User: The target is a DUF4375 domain-containing protein from Gammaproteobacteria.

Target sequence: MSIDIDSILDKGLSQEENLTDVEWPVFVLAYFESIADMEGWDHFFTYSMNWYSAMYDLLRRASDFNSLRILQDYKNHFSQLGVEFTAQAIDNYLTEASDDYFTNCPDWRDKFNDYSEQRWELVSEYYKSIGVELKT

Starting minibinder: SEMEAELARLRARLPKAKDEGEAFFVRFLMAALKAKFAKPTGNAEEILREIAGLKESLKHIKKYEDKREAIEKMLDRFAGIARRAQ

Here is the predicted structure of the unmutated complex.
């Protein structure tokens, strides 16, 4: 069985209901990387938080511990601020956050993007282990 | 409708944009939403014009200069989705 990331992106953007359970986490991960490159992570976590678990579970199955650590650090960042890890709580906090907050925030995008090549290698290895060839 | 509710949220965000880059991003998301819900009888030509306008605007937004090719690829995907709705 073979699946293609570009085709999955096109399908997810137009008719997400047609994505299979095998394709869905790949769509979310590719989407996350695309959107995070534009406006940073805060947009994804305030508009698309309900997709987060699919991406997280894929990275866990692929044993992508570097990517998981960065995601956990982002969640812990809000925990240390007393902000619940929900879209509404994060949006409420960021709406009133000062310029100093944004200036001093880690660049979560750059940290995560440093592992993008390794991430897709691990994800490909995971899919291969379950009989699926992931094409770029 | 789901589209109308989400579009209203994006429209409300637009005047709050802090710079031209954020305003572009909000319009980018509006175009994606419109393409997803494009109807055979209605708005594909308008969506395609909006996407072309976004591609032109992108040339002048310095914040996204190093991501221009990737963003254009995404805009081309939205255009393809809108065309397939016709």
């Amino acid at each position: 069985m073979s699946i293609d990331i570009d085709s999955i992106l096109d399908k997810g953007l137009s008719q997400e209901e047609n994505l299979t359970d095998v394709e869905w986490p790949v769509f979310v991960l590719a989407y996350f990387e695309s959107i995070a490159d534009m406006e940073g992570w805060d947009h994804f976590f305030t508009y698309s938080m309900n997709w987060y678990s699919a991406m997280y579970d894929l990275l866990r199955r692929a044993s992508d511990f570097n990517s998981l650590r960065i995601l956990q650090d982002y969640k812990n960042h809000f925990s240390q601020l007393g902000v619940e890890f929900t879209a509404q709580a994060i949006d409420n906090y960021l709406t009133e956050a000062s310029d100093d907050y944004f200036t001093n925030c880690p660049d979560w995008r750059d940290k995560f993007n440093d592992y993008s090549e390794q991430r897709w290698e691990l994800v490909s290895e995971y899919y291969k282990s379950i009989g699926v060839e992931l094409k770029t | 409708s789901e589209m109308e509710a989400e579009l209203a949220r994006l429209r409300a965000r637009l005047p709050k944009a802090k710079d031209e880059g954020e305003a572009f991003f909000v319009r980018f998301l509006m175009a994606a939403l419109k393409a997803k819900f494009a109807k055979p009888t209605g708005n594909a030509e308008e969506i395609l014009r909006e996407i072309a306008g976004l591609k032109e605007s992108l040339k002048h937004i310095k914040k996204y200069e190093d991501k221009r090719e990737a963003i254009e690829k995404m805009l081309d995907r939205f255009a393809g989705i809108a065309r397939r709705a016709q």

Advisor: All structures and effects here come from comparing computed models of the complex, not from measurements.

User: What do D66G and A70K do to the starting binder?

Advisor: Predicted binding is greatly improved, and this mutant becomes the baseline. Neither loop position 66 nor position 70 in helix 4 holds a steady target contact, before or after. The benefit may be indirect: binder Glu22 gains a hydrogen bond to target His43, and binder Tyr64 settles against target Glu39.

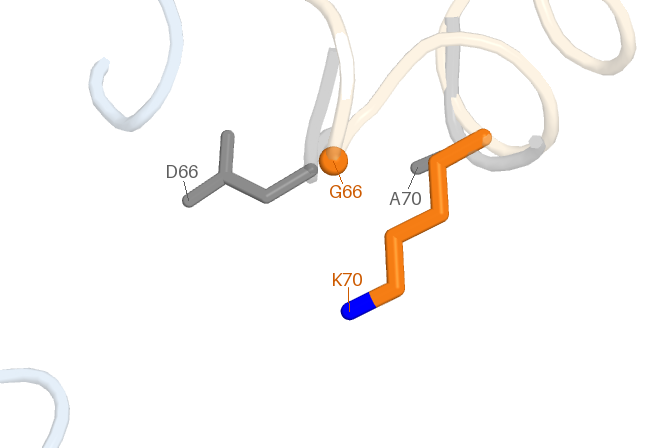
D66G and A70K, with no target residue near enough to draw; close-ups show old side chains in gray, new ones in orange and target residues in blue. Dashes in these pictures mark polar contacts in a single prediction; some don't hold up in repeat predictions, and the text doesn't count them.

User: What about E6D, K36L and I71V?

Advisor: This mutant underperforms badly in silico and cannot be placed reliably on the target. In the baseline, binder Lys36 forms a salt bridge with target Glu16, Ile71 rests on target Met38, and Glu6 grazes target Tyr47. Removing the charge or shortening the hydrophobic side chain could each contribute.

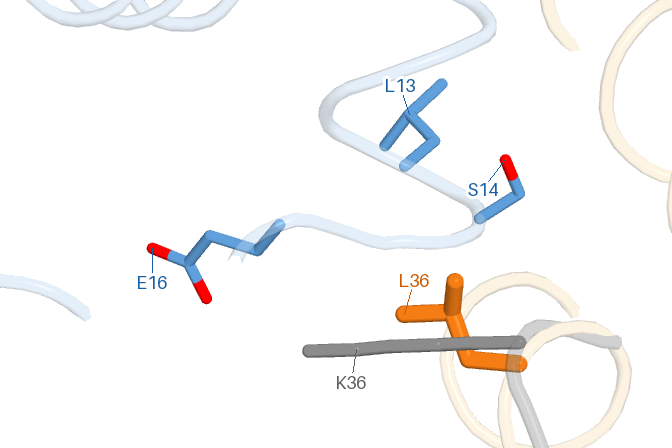
K36L beside target Leu13, Ser14 and Glu16.

User: And R13A, K67Q and M74R?

Advisor: Predicted binding is sharply reduced, leaving no trustworthy pose. Binder Arg13 and Lys67 give up the charges that pair with target Asp91 and Asp37, respectively. M74R puts a charge where methionine meets target Ile35, probably a poor match for that hydrophobic surface.

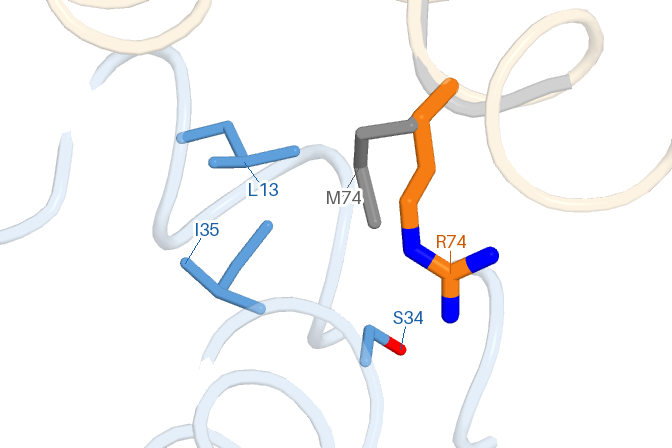
M74R laid onto the earlier design's pose, with target Leu13, Ser34 and Ile35.

User: How do V26P and F37Y fare?

Advisor: The mutant is predicted to bind more weakly. Binder position 26 loses a faint contact with target Tyr47, while position 37 has no steady partner either way. Proline lacks a backbone hydrogen bond donor and may distort helix 2, which would fit nearby Glu22 losing its bond to target His43.

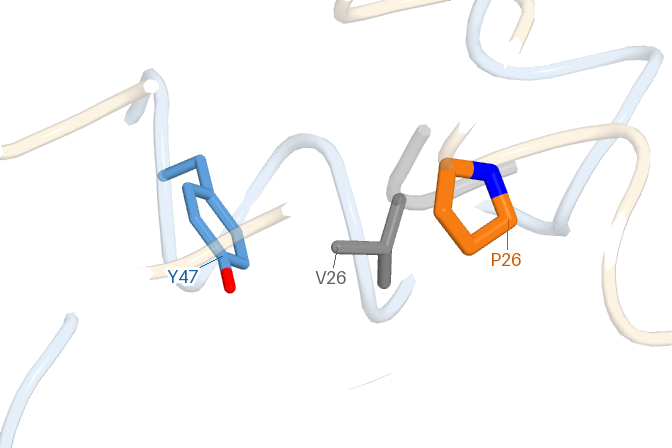
V26P with target Tyr47.

User: What happens with R9E, F25A and Y64E?

Advisor: Predicted binding is reduced. Binder Phe25 reaches from helix 2 to target Ile35, Met38, Glu39 and His43, whereas alanine only brushes Met38. Y64E removes packing and a hydrogen bond to target Glu39, and binder Glu9 merely skims target Tyr47. Losing the aromatic rings is the likely cost.

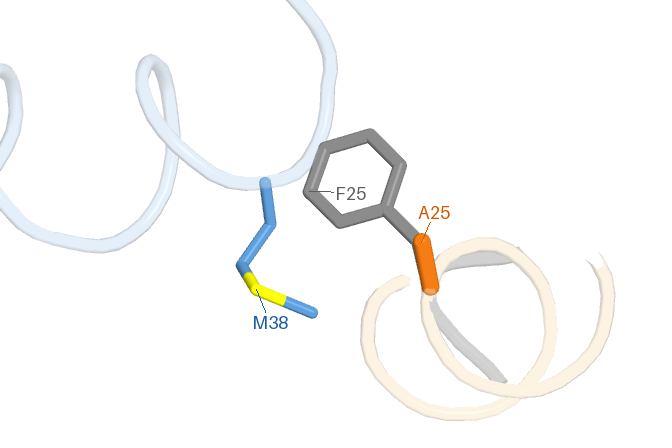
F25A near target Met38, with the old binder laid onto the new pose.

User: What about R13E with A32Q?

Advisor: Predicted binding is essentially unchanged, so the baseline stays. Binder position 13 loses its hydrogen bond to target Thr46 and salt bridge to Asp91. In helix 2, Gln32 reaches target Leu13 and hydrogen bonds to target Tyr31, contacts alanine lacks. Gain and loss may cancel.

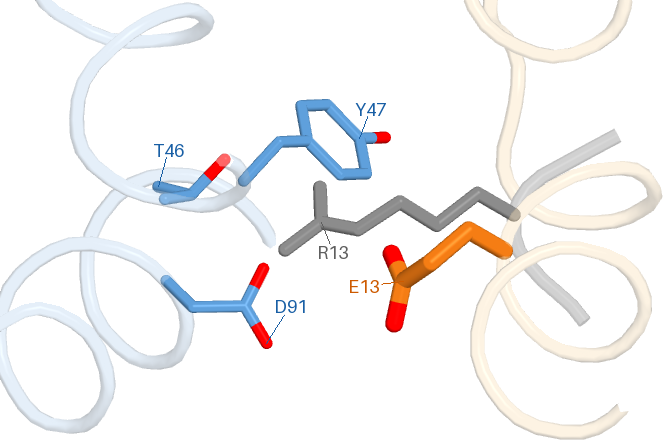
R13E with target Thr46, Tyr47 and Asp91.

User: And V26P with A32Q?

Advisor: This pair is predicted to bind far more weakly. Binder Gln32 makes the same new contacts, but in helix 1, Leu10 leaves target Tyr47 and Arg13 leaves target Asp91. Both mutants containing Pro26 underperform, making it the likelier culprit, though neither isolates it.

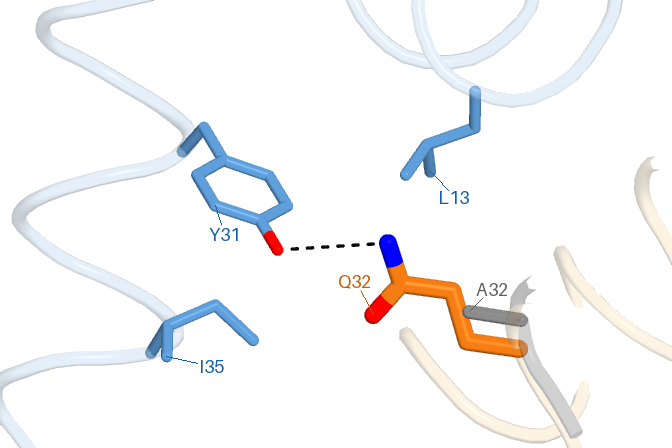
A32Q among target Leu13, Tyr31 and Ile35.

User: What do R9I, R13K and K16R do?

Advisor: They perform about like the baseline in silico and are not kept. Along helix 1, Lys13 retains target Tyr47 and Asp91 but loses the hydrogen bond to target Thr46. Binder Arg16 perhaps compensates, turning glancing contacts into a salt bridge with target Asp91 and a hydrogen bond to Thr95. Binder position 9 remains unengaged.

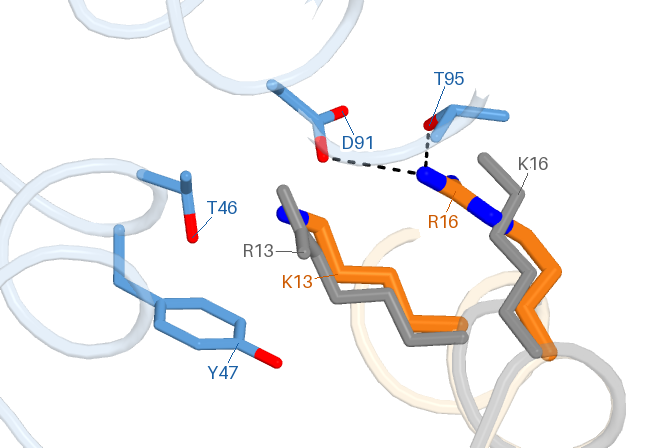
R13K and K16R with target Thr46, Tyr47, Asp91 and Thr95.

User: How about the loop mutations K18V and K63R?

Advisor: Predicted binding is much reduced. Binder Arg63 preserves the salt bridge to target Glu39, and Val18 loses only marginal contacts with target Leu94 and Phe102. These local changes hardly explain the drop, although binder Arg13 and Glu22 also lose their bonds to target Asp91 and His43.

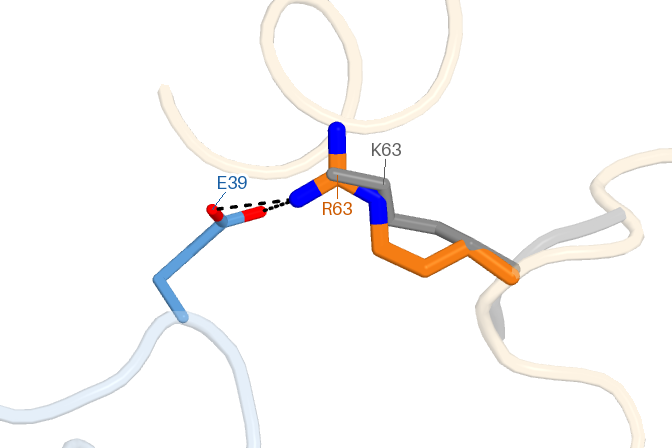
K63R beside target Glu39.

User: And A12R, E22D and K70A?

Advisor: The mutant strongly underperforms in silico. Binder positions 12 and 70 lack steady contacts in either version. In helix 2, the shorter Asp22 loses glutamate's hydrogen bond and packing with target His43 yet stays near target Glu39, plausibly keeping a repulsion without the offsetting attraction.

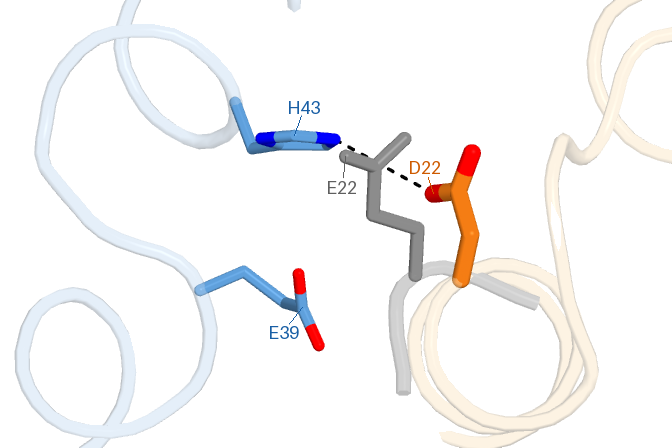
E22D with target Glu39 and His43.

User: What comes of R9P, K16R and A32Q?

Advisor: This mutant is predicted to bind more tightly and becomes the baseline. Binder Arg16 again engages target Asp91 and Thr95, and Gln32 meets target Leu13 and Tyr31. Binder Pro9 has no steady contact, and Lys36 loses its bridge to target Glu16. The additions may pay off here because binder Arg13 stays and contacts target Thr46 more extensively.

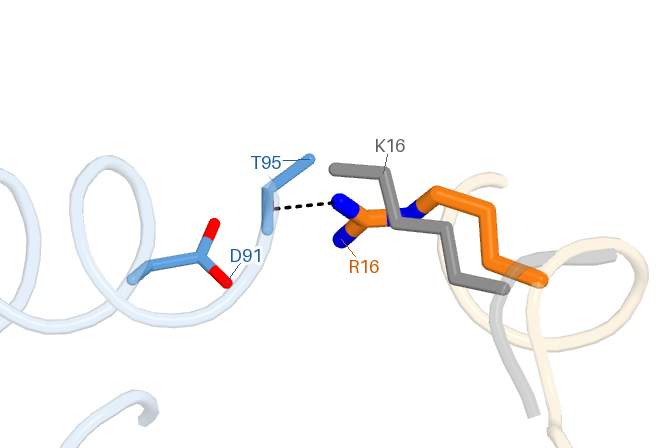
K16R with target Asp91 and Thr95.

User: What about L10D, F28I and Y64R?

Advisor: Predicted binding is severely reduced, and no dependable pose emerges. In the baseline, binder Leu10 lies against target Tyr47, Phe28 covers target Ile35 and Met38, and Tyr64 meets target Met38 and Glu39. Charged or smaller replacements probably cover these largely nonpolar surfaces poorly.

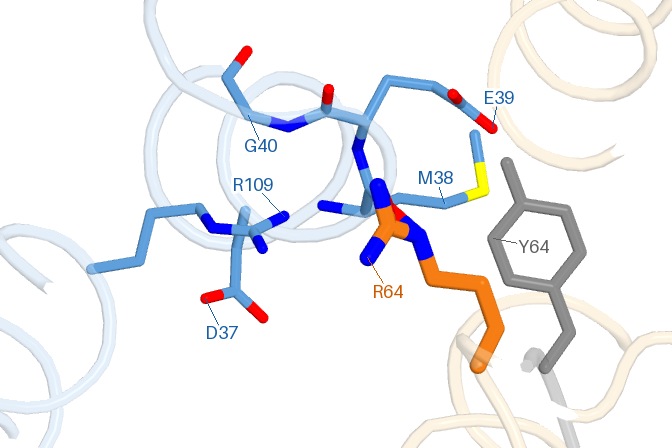
Y64R with target Asp37, Met38, Glu39 and Arg109.

User: How do I71Q and K73E in helix 4 fare?

Advisor: They underperform in silico. Binder Gln71 still touches target Met38, but a polar amide probably suits methionine less than isoleucine does. K73E gives up a fleeting contact with target Asp6, and elsewhere binder Arg13 lets go of target Thr46.

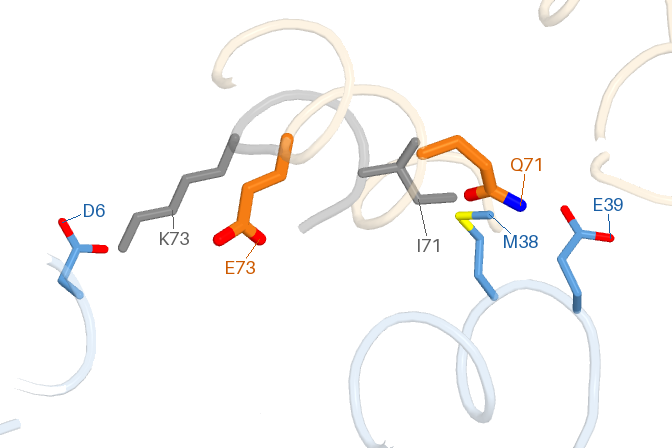
I71Q and K73E with target Asp6, Met38 and Glu39.

User: And R13E, K67R and R77K?

Advisor: The mutant is predicted to bind more weakly. Binder Arg67 keeps the bridge to target Asp37, and Lys77 keeps those to target Asp6 and Asp10 while losing a backbone hydrogen bond. Helix 1 looks more responsible: Glu13 abandons target Thr46 and Asp91, and Arg16 loses target Asp91 and Thr95.

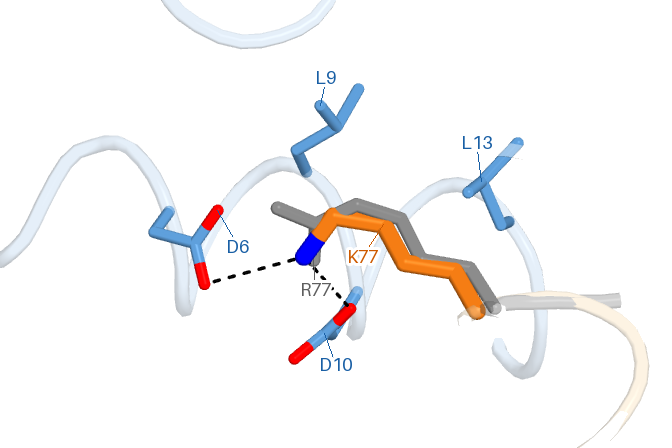
R77K with target Asp6, Leu9, Asp10 and Leu13.

User: What happens with F25Y, K63I and K67R?

Advisor: Predicted binding is greatly reduced. Binder Tyr25 adds hydrogen bonds to target Glu39 and His43, and Arg67 adds a bridge to target Asp110. However, the ring at 25 leaves target Ile35, Ile63 cannot pair with target Glu39, and binder Arg13 loses its bonds to target Thr46. These losses apparently outweigh the new polar contacts.

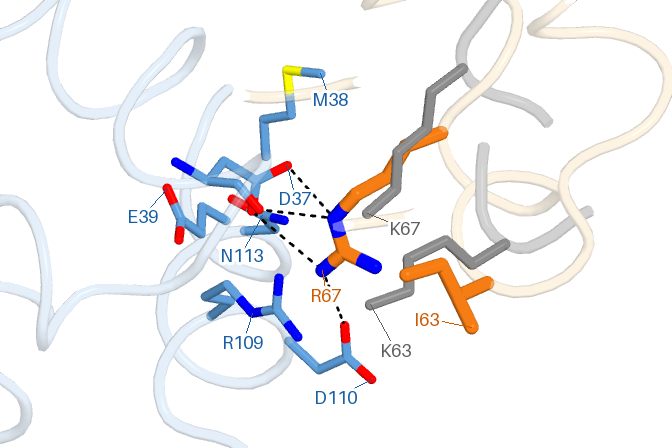
K67R and K63I with target Asp37, Glu39, Arg109 and Asp110.

User: What about L10P, L33V and I47T?

Advisor: This mutant outperforms the baseline in silico and replaces it. Binder Pro10 keeps leucine's contact with target Tyr47, and Pro9 now joins it. Binder positions 33 and 47, in helices 2 and 3, remain without steady contacts. Binder Lys70 gains a bridge to target Asp37 while Met74 leaves target Leu13, suggesting a small repositioning that cannot be credited to one mutation.

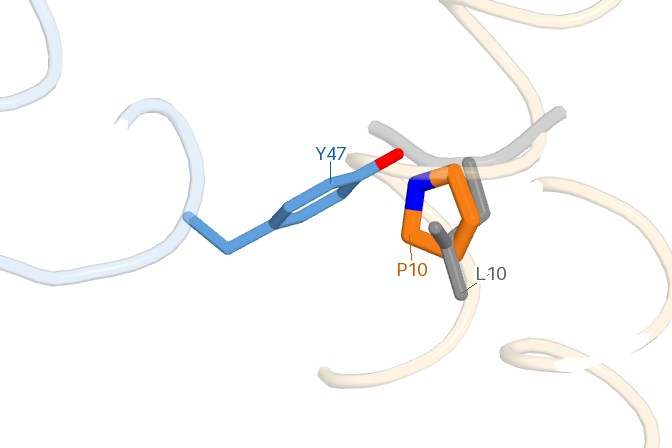
L10P beside target Tyr47.

User: Which design is best overall?

Advisor: That last mutant, which is predicted to bind far more tightly than the start. It carries R9P, L10P, K16R, A32Q, L33V, I47T, D66G and A70K.

Final sequence: SEMEAELAPPRARLPRAKDEGEAFFVRFLMAQVKAKFAKPTGNAEETLREIAGLKESLKHIKKYEGKREKIEKMLDRFAGIARRAQ

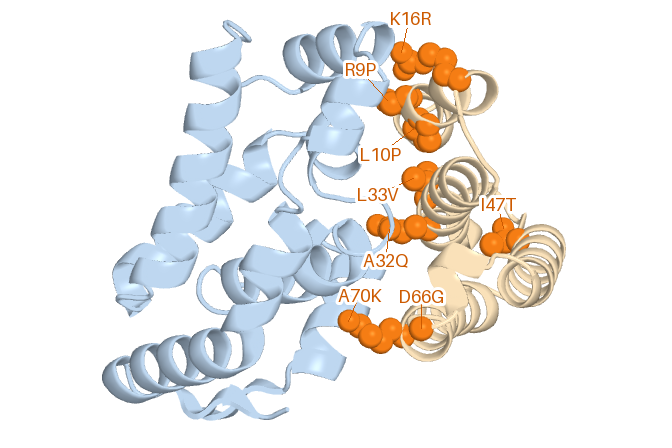
The final complex, with the target pale blue, the binder pale orange and side chains that differ from the start as orange spheres.

User: What does this target want from a binder?

Advisor: The predictions favor a hydrophobic center over target Ile35 and Met38, supplied by binder aromatics Phe24, Phe25, Phe28 and Tyr64 together with Ile71 and Met74. To one side, binder Phe78 and Ile81 cover target Leu13, while Gln32 hydrogen bonds to target Tyr31. Nonpolar binder residues at 9, 10 and 29 meet target Tyr47.

Around this center, the models favor positive side chains facing the target's acids: binder Arg13 and Arg16 at Asp91, Lys63 at Glu39, Lys67 and Lys70 at Asp37, and Arg77 at Asp6 and Asp10. Binder position 22 seems to need glutamate's length to reach target His43.

Because the mutations come in groups, individual lessons are inferences. The predictions argue against shrinking the central aromatics, putting polar or charged groups on the hydrophobic patch, and stripping the charges at binder positions 63 and 67. Proline appears acceptable at binder positions 9 and 10, but is best avoided at 26, in the helix that carries the central phenylalanines.